# Exploring antibody substitutions against a DUF1857 protein

The target is a DUF1857-domain-containing protein from leotiomyceta.

Target sequence: MTVIYAAATAVVNPPGSELLISQDQLWEALELKRTQRFLAVIDTCEVLEDIDDTILREVKFKDGGGKFKAPVIGKTVQERVTHHAPISSTSGAGVEMFNVVGNTSRVLNIVSTGANPGELYLTFTFEWDHPEIEKGSAEELAKQIQYQASAPAGLAGTLGKIREMVKAGELGGSIIPSEAKPPSSSNRNSMELVQV

Starting antibody Fv, numbered sequentially along each chain: VH: EVQLVESGGGLVQPGGSLRLSCAASGFTFNLYGMNWVRQAPGKGLEWVGFIRSRRRGETTEYSTSVKGRFTISRDNSKNTLYLQMNSLRAEDTAVYYCARNRYILYLEFWGQGTLVTVSS VL: DIQMTQSPSSLSASVGDRVTITCRASSSINSVHWYQQKPGKAPKLLIYDTFLLQSGVPSRFSGSGSGTDYTLTISSLQPEDFATYYCQQFQSKIWTFGQGTKLEIK

The predicted pose of the binder on its target:
Amino acid sequence: MTVIYAAATAVVNPPGSELLISQDQLWEALELKRTQRFLAVIDTCEVLEDIDDTILREVKFKDGGGKFKAPVIGKTVQERVTHHAPISSTSGAGVEMFNVVGNTSRVLNIVSTGANPGELYLTFTFEWDHPEIEKGSAEELAKQIQYQASAPAGLAGTLGKIREMVKAGELGGSIIPSEAKPPSSSNRNSMELVQV
Amino acid sequence: EVQLVESGGGLVQPGGSLRLSCAASGFTFNLYGMNWVRQAPGKGLEWVGFIRSRRRGETTEYSTSVKGRFTISRDNSKNTLYLQMNSLRAEDTAVYYCARNRYILYLEFWGQGTLVTVSS
Amino acid sequence: DIQMTQSPSSLSASVGDRVTITCRASSSINSVHWYQQKPGKAPKLLIYDTFLLQSGVPSRFSGSGSGTDYTLTISSLQPEDFATYYCQQFQSKIWTFGQGTKLEIK
């Protein structure tokens, strides 16, 4: 009888990063995520069908032991994954949407840019369908606290894997080290992203 | 408009062979998985097998009742699904339906069926 | 393999009645899909993903359920609803139909 919401956001290239992830590399990694056993919490991932902009996958999640909490943990689930690629390599948003078959649970993986060049963000949103939990109940609140607290762990795991792939040269484009700030007469410091 | 038209049904002796065809139109055939489902007279629906889309390698799966005797194939250039039935038995007597699945999960569109009768 | 058992196997009801047909899986599944078959006709998809109506299906049909227990409901039975109803699931490469429920109009 209720849907429980959680979300987390990370800066993809925080200040002091030795390696920069491009928007294209991030989006490529998310496309691979939909078809592969991308995260440690996943035991198996099988693509069952591929029609238009949507795939159907069957994923067996491990029985637990991870920091990420969700009703899919310890279960085999079917998900429809639809992707909406960024319009350009330097701006706009990309959205990968996971719909759980047989209920209204939905996960979004959102790539977005900021106002300044090189600002790149990854956001996960979770909508967990719990027909067995009454809205306004103590059980709903307990689950909300649990899911909210654990959402950053899921995001950190994904981003950590993506950074490993970039370092290993497994994504398109070149490894881009952080650029030294250009000198200026005002002695201002700025970080300048060198694109791939 | 999606249309599926089965053909090739008829009378065949036990131990014989028969090939069914399903002509598809109104959609991009190679993008979809296709199924055979049968229904013995007065009985319920029984899934026979499926063949995946071109992107999924056109791999097949069969029910245990027909595995090893039946072969599903497709010709994407002709928009046609086939069912090759060998070593036919009396219990294979049924109306055979061709159906298009949605994401392999459910059968969105069905043909009208073709009758196969296996008797001596 | 996952077995699907429908209840009842047959029932009679009057026009205007609320009718409920159940489908039970032998183990937990993601969803159930419902089909209607009239005599001499091919089956027609009614409900997919447990509760979503196929295009052109009247709103008097609805589906619900989770885990092992699923239902199809007709809220106000019409004369054209005389048919046999089947549930179906697909999970782990296994396609399974229920045995059917024959609905007769009194």

Every structure and effect on binding described here comes from computational prediction, not measurement.

## Trial 1: Light-chain S92N

Light-chain S92N, in CDR-L3, leaves predicted affinity about the same. Serine and asparagine both make a backbone hydrogen bond to target Glu58, a contact that plausibly depends little on the side chain. The starting design remains the template, the best design so far and the basis for the next trial.

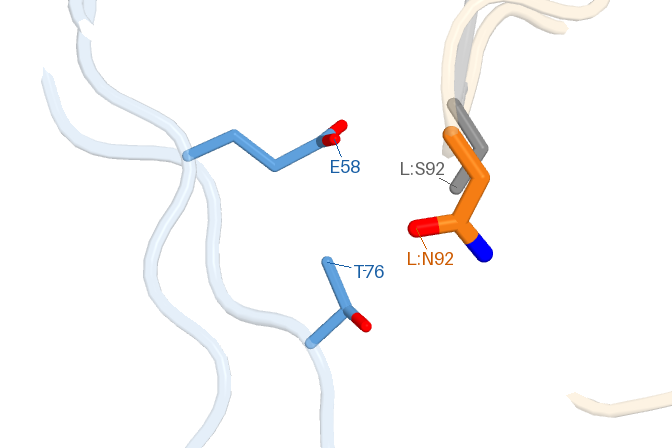
Light-chain S92N beside target Glu58 and Thr76, with the old side chain gray, the new one orange and target residues blue. Each close-up shows one of several predicted models, with close polar atoms joined by dashes; the text goes by what most predictions agree on, which may be fewer bonds.

## Trial 2: Heavy-chain Y32H and R55Y, light-chain D49S

Heavy-chain Y32H and R55Y with light-chain D49S rank far worse. In the template, heavy-chain Tyr32 rests against target Ile51, while heavy-chain Arg55 and light-chain Asp49 form salt bridges with target Asp50 and Arg80, respectively. The variant cannot be placed reliably on the target. Removing two charge pairs is a plausible cause.

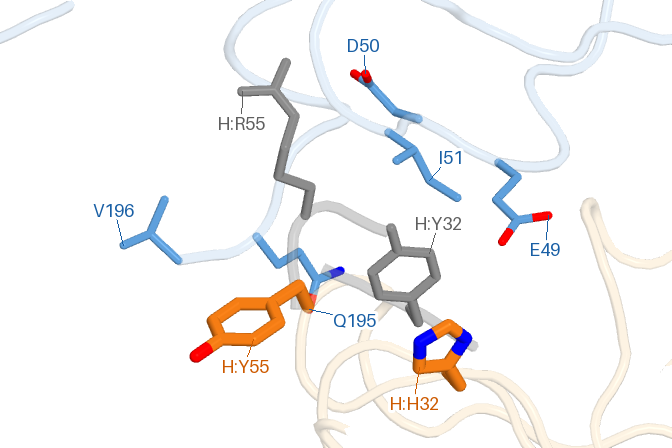
Heavy-chain R55Y and Y32H with target Glu49, Asp50 and Ile51.

## Trial 3: Heavy-chain G33K and Y106E, light-chain N30L

Combining heavy-chain G33K and Y106E with light-chain N30L brings a large predicted loss. Heavy-chain Gly33 and Tyr106 only graze target Glu49 and Arg80, respectively, whereas light-chain Asn30 hydrogen-bonds to the backbone of target Gln78. A leucine side chain cannot make that bond, but without a dependable model of the complex, the cause stays open.

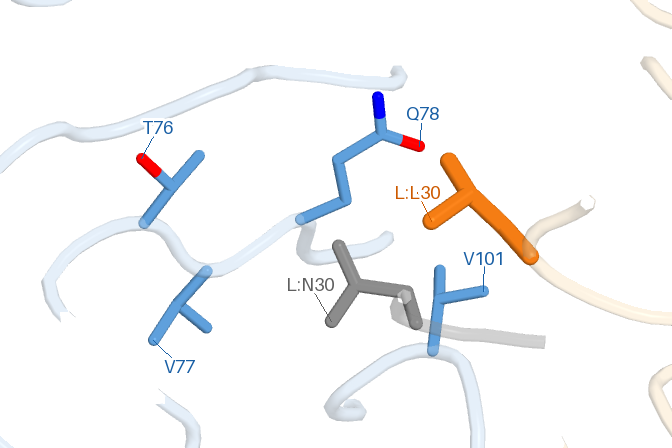
Light-chain N30L with target Thr76, Val77, Gln78 and Val101.

## Trial 4: Heavy-chain G33P, light-chain D49I

Heavy-chain G33P plus light-chain D49I is strongly disfavored by the calculation, which finds no convincing binding arrangement. Isoleucine cannot keep the salt bridge to target Arg80, and proline restricts the backbone where glycine lies near target Glu49. Either could be responsible.

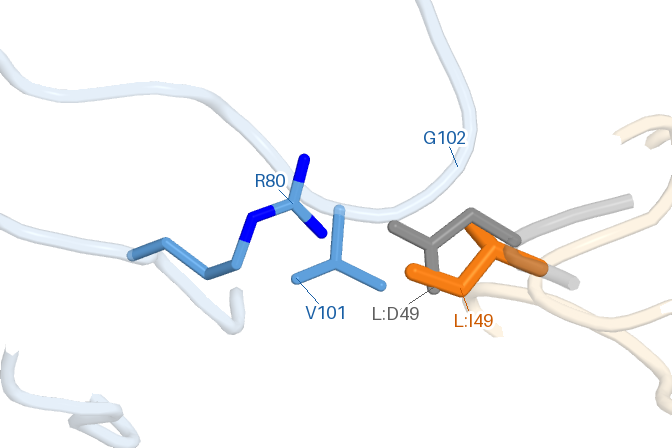
Light-chain D49I with target Arg80, Val101 and Gly102.

## Trial 5: Light-chain S31K

With light-chain S31K alone, predicted affinity decreases sharply. This CDR-L1 serine just brushes target Val101 and Gly102, and the variant's placement is uncertain. Such slight contacts do not explain the loss, although lysine's positive charge may be unwelcome in the neighborhood of target Arg80.

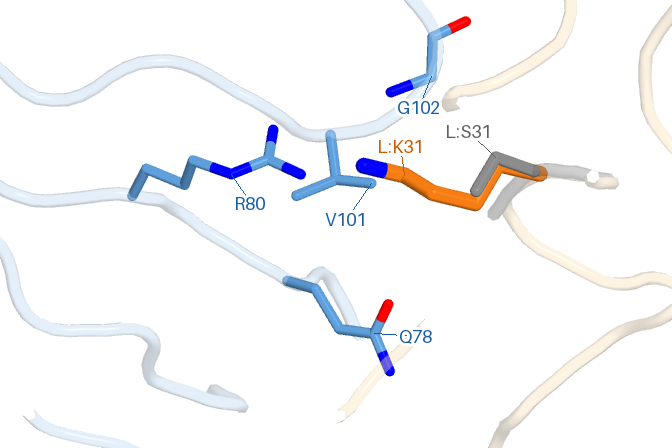
Light-chain S31K overlaid on the template's pose, with target Gln78, Arg80, Val101 and Gly102.

## Trial 6: Heavy-chain G33N, Y103F and Y106E

Together, heavy-chain G33N, Y103F and Y106E are computed to be highly unfavorable. Heavy-chain Tyr103, in CDR-H3, lies across target Glu49, Ile51, Thr54, Leu56 and Arg80, while the other two positions make only marginal contact. Phenylalanine keeps the ring but lacks the hydroxyl. No trustworthy complex emerges to show which substitution matters.

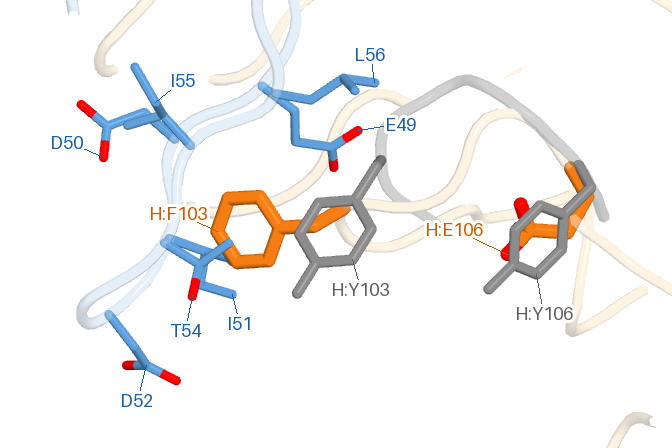
Heavy-chain Y103F and Y106E with target residues including Glu49, Ile51, Thr54 and Leu56.

## Trial 7: Heavy-chain Y32W, light-chain N30I and S31E

A large predicted loss follows heavy-chain Y32W with light-chain N30I and S31E. Tryptophan enlarges the ring that meets target Ile51, isoleucine removes the side-chain hydrogen bond to target Gln78, and glutamate adds charge near target Val101. Any of these could contribute, and the new binding geometry is unresolved.

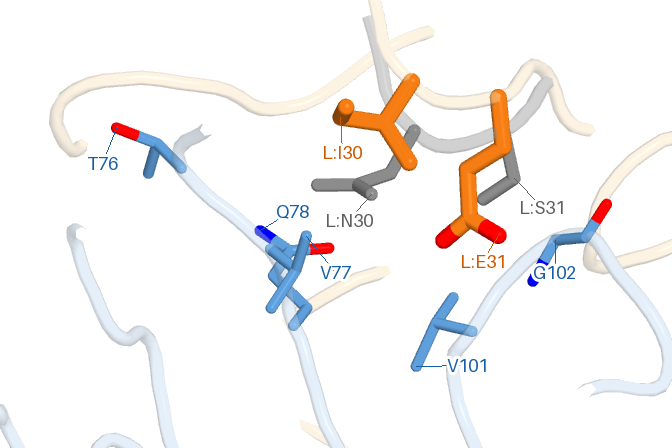
Light-chain N30I and S31E overlaid on the template's pose, with target Thr76, Val77, Gln78, Val101 and Gly102.

## Trial 8: Heavy-chain G33T

Predicted affinity increases with heavy-chain G33T, in CDR-H1. Glycine hardly reaches target Glu49, whereas threonine hydrogen-bonds to it. A short side chain bearing a hydroxyl suits a nearby carboxylate, which likely explains the gain. Lysine, proline and asparagine appear here only in combinations, so their own effects are unknown. This variant replaces the starting design as the template.

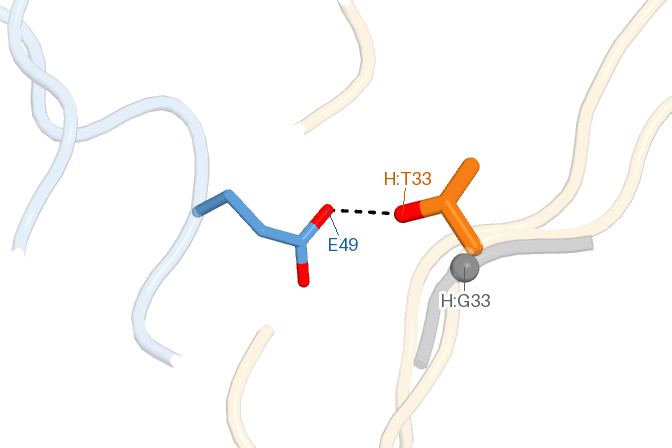
Heavy-chain G33T with target Glu49.

## Trial 9: Light-chain N30A, S31Q and D49E

Light-chain N30A, S31Q and D49E are computed to be roughly neutral as a set. In the light chain, Ala30 gives up the hydrogen bond to target Gln78, but Gln31 makes its own, and Glu49 preserves the salt bridge to target Arg80. Both longer side chains also lean on target Val101.

Packing shifts elsewhere too: heavy-chain Tyr32 leaves target Ile51, for example, while light-chain Phe90 meets target Leu48. The gains and losses appear to cancel, and the template is unchanged.

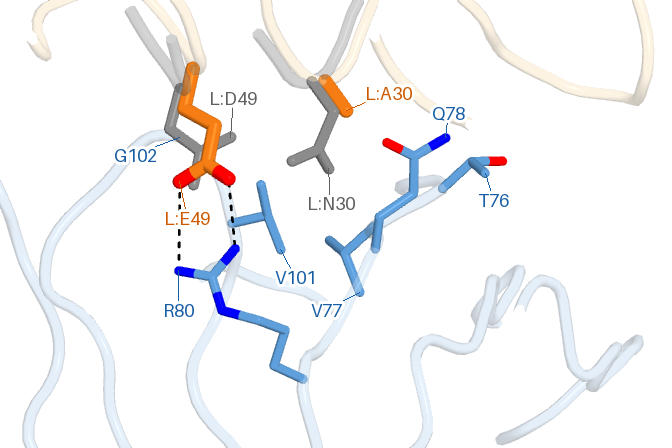
Light-chain N30A and D49E with target residues including Gln78, Arg80 and Val101.

## Trial 10: Heavy-chain Y103D and I104L, light-chain K93R

The variant carrying heavy-chain Y103D and I104L with light-chain K93R ranks better. Heavy-chain Asp103 covers less of the target than tyrosine, but stays against target Glu49 and Leu56 and adds a salt bridge to Arg80. Heavy-chain Leu104 retains the hydrophobic contact with target Leu48. Light-chain Arg93 forms a salt bridge with target Glu46, which the template's lysine scarcely reaches.

The new charge pairs may outweigh the loss of light-chain Asn30's hydrogen bond to target Gln78, though no substitution can be credited alone. All three enter the template.

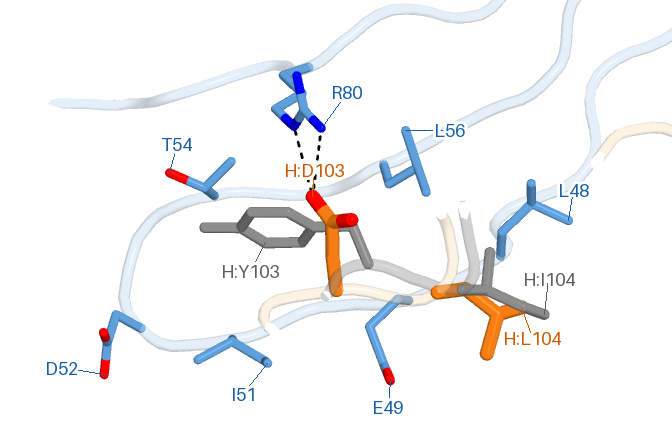
Heavy-chain Y103D and I104L with target residues including Leu48, Glu49, Leu56 and Arg80.

## Trial 11: Heavy-chain R56K and R102G, light-chain D49L

The calculation strongly disfavors heavy-chain R56K and R102G with light-chain D49L. In the template, heavy-chain Arg56 lies against target Glu49, heavy-chain Arg102 skims target Ile51, and light-chain Asp49 pairs with target Arg80 while touching Val101. The variant has no reliable docked structure. Losing that salt bridge is a reasonable suspect, as is a glycine loosening CDR-H3.

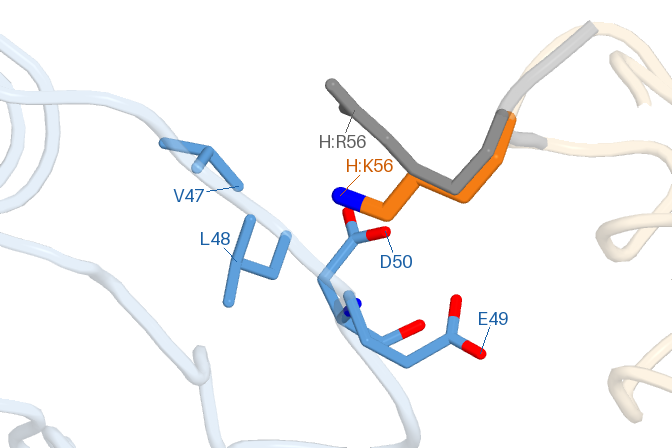
Heavy-chain R56K overlaid on the template's pose, with target Val47, Leu48, Glu49 and Asp50.

## Trial 12: Heavy-chain L31S, light-chain F90L and Q91K

Heavy-chain L31S with light-chain F90L and Q91K ranks far worse than the template. Light-chain Phe90 bonds to target Gln78 through its backbone, which leucine could in principle also do, and the other two residues touch the target only lightly. With the variant's placement in doubt, the contacts leave this result unexplained.

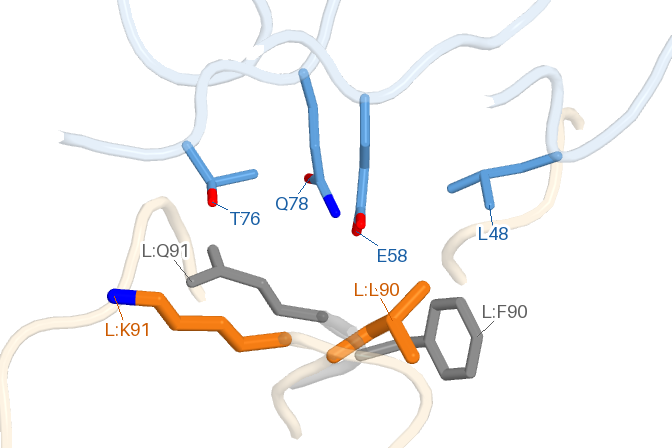
Light-chain F90L and Q91K overlaid on the template's pose, with target Leu48, Glu58, Thr76 and Gln78.

## Trial 13: Heavy-chain Y32F, light-chain S31M and T50V

When heavy-chain Y32F joins light-chain S31M and T50V, predicted affinity decreases steeply. Phenylalanine could presumably still meet target Ile51. Light-chain Ser31 and Thr50 both sit at the edge of contact with target Gly102, so this corner may prefer polar residues, but there is no credible complex to support that idea.

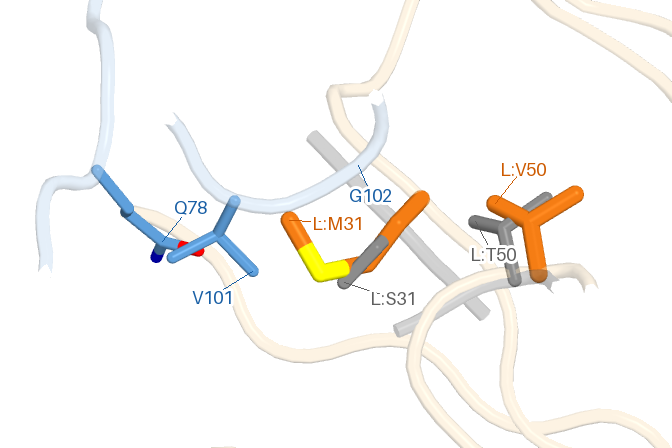
Light-chain S31M and T50V with target Gln78, Val101 and Gly102.

## Trial 14: Heavy-chain N101P, light-chain F90Y and S92N

Heavy-chain N101P with light-chain F90Y and S92N yields a predicted gain. Light-chain Tyr90 and Asn92 keep their backbone hydrogen bonds to target Gln78 and Glu58, and Asn92 adds a bond to target Thr76. Heavy-chain position 101 has no lasting target contact before or after, though proline might stiffen CDR-H3. Since S92N alone is neutral in trial 1, the gain probably involves its companions or the altered template. All three are carried forward.

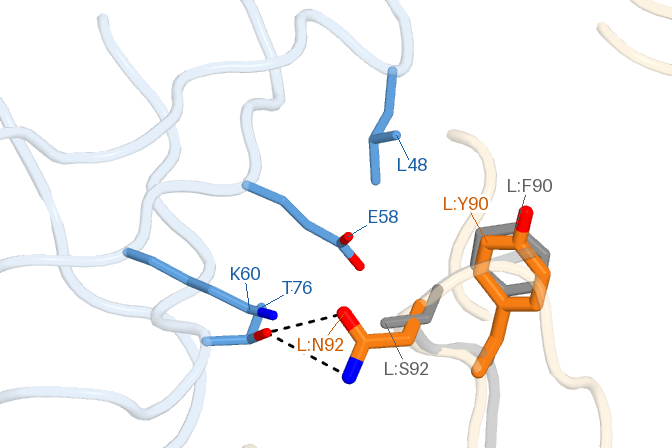
Light-chain S92N and F90Y with target Leu48, Glu58, Lys60 and Thr76.

## Trial 15: Heavy-chain L31D, light-chain L52K

Pairing heavy-chain L31D with light-chain L52K is computed to be favorable. Heavy-chain Asp31 settles against target Ile51, which leucine only grazes. Yet light-chain Lys52, replacing a residue without steady contact, puts positive charge near target Arg80. Light-chain Asp49 also loses contact with target Val101, and light-chain Asn92 its bond to target Thr76. These contacts do not readily explain the gain. Both substitutions are kept.

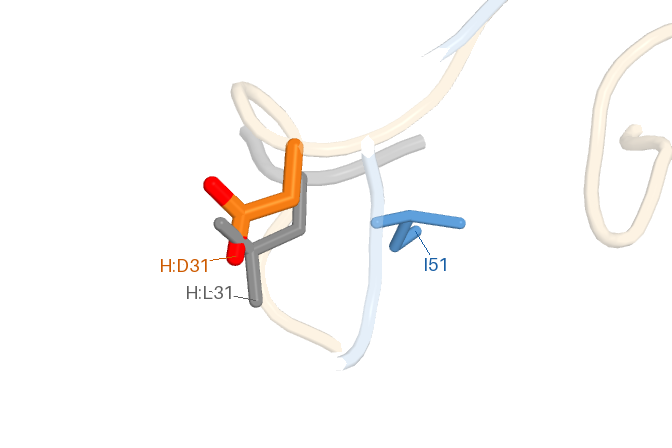
Heavy-chain L31D with target Ile51.

## The final design and what the predictions favor

The trial 15 variant is the best overall and ranks far better than the start, with a confidently predicted interface. It carries heavy-chain L31D, G33T, N101P, Y103D and I104L, and light-chain L52K, F90Y, S92N and K93R.

Final sequence: VH: EVQLVESGGGLVQPGGSLRLSCAASGFTFNDYTMNWVRQAPGKGLEWVGFIRSRRRGETTEYSTSVKGRFTISRDNSKNTLYLQMNSLRAEDTAVYYCARPRDLLYLEFWGQGTLVTVSS VL: DIQMTQSPSSLSASVGDRVTITCRASSSINSVHWYQQKPGKAPKLLIYDTFKLQSGVPSRFSGSGSGTDYTLTISSLQPEDFATYYCQQYQNRIWTFGQGTKLEIK

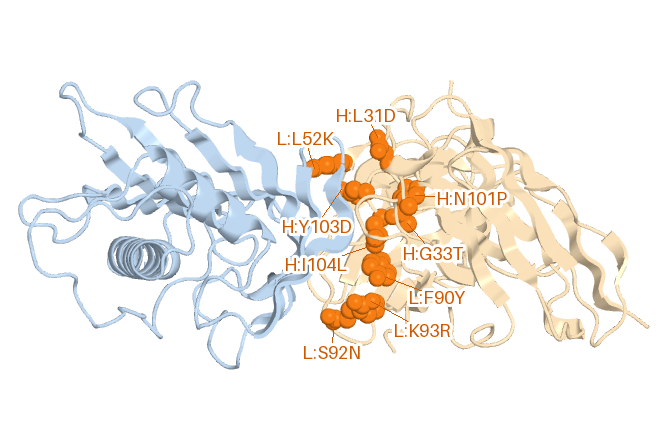
The final complex, with the target pale blue, the binder pale orange and side chains that differ from the start as orange spheres.

The predictions favor complementary charges: acids at heavy-chain 103 and light-chain 49 for target Arg80, and arginines at heavy-chain 52 and light-chain 93 for target Glu46. Small hydrogen-bond donors, heavy-chain Thr33 and Ser53, suit target Glu49, and G33T is the only predicted gain traced to a single substitution.

Among these polar contacts, the favored design places hydrophobic heavy-chain Leu104 and Leu105 on target Leu48, Leu56 and Val101, with aromatic heavy-chain Tyr32 on target Ile51. Light-chain Asn30 and the backbone at light-chain 90 and 92 hydrogen-bond to the target strands bearing Gln78 and Glu58.

The clearest thing to avoid is lysine at light-chain 31, where serine and, in one combination, glutamine are tolerated. The predictions also argue for keeping an acid at light-chain 49: every variant lacking one ranks far worse, although each carries other substitutions too.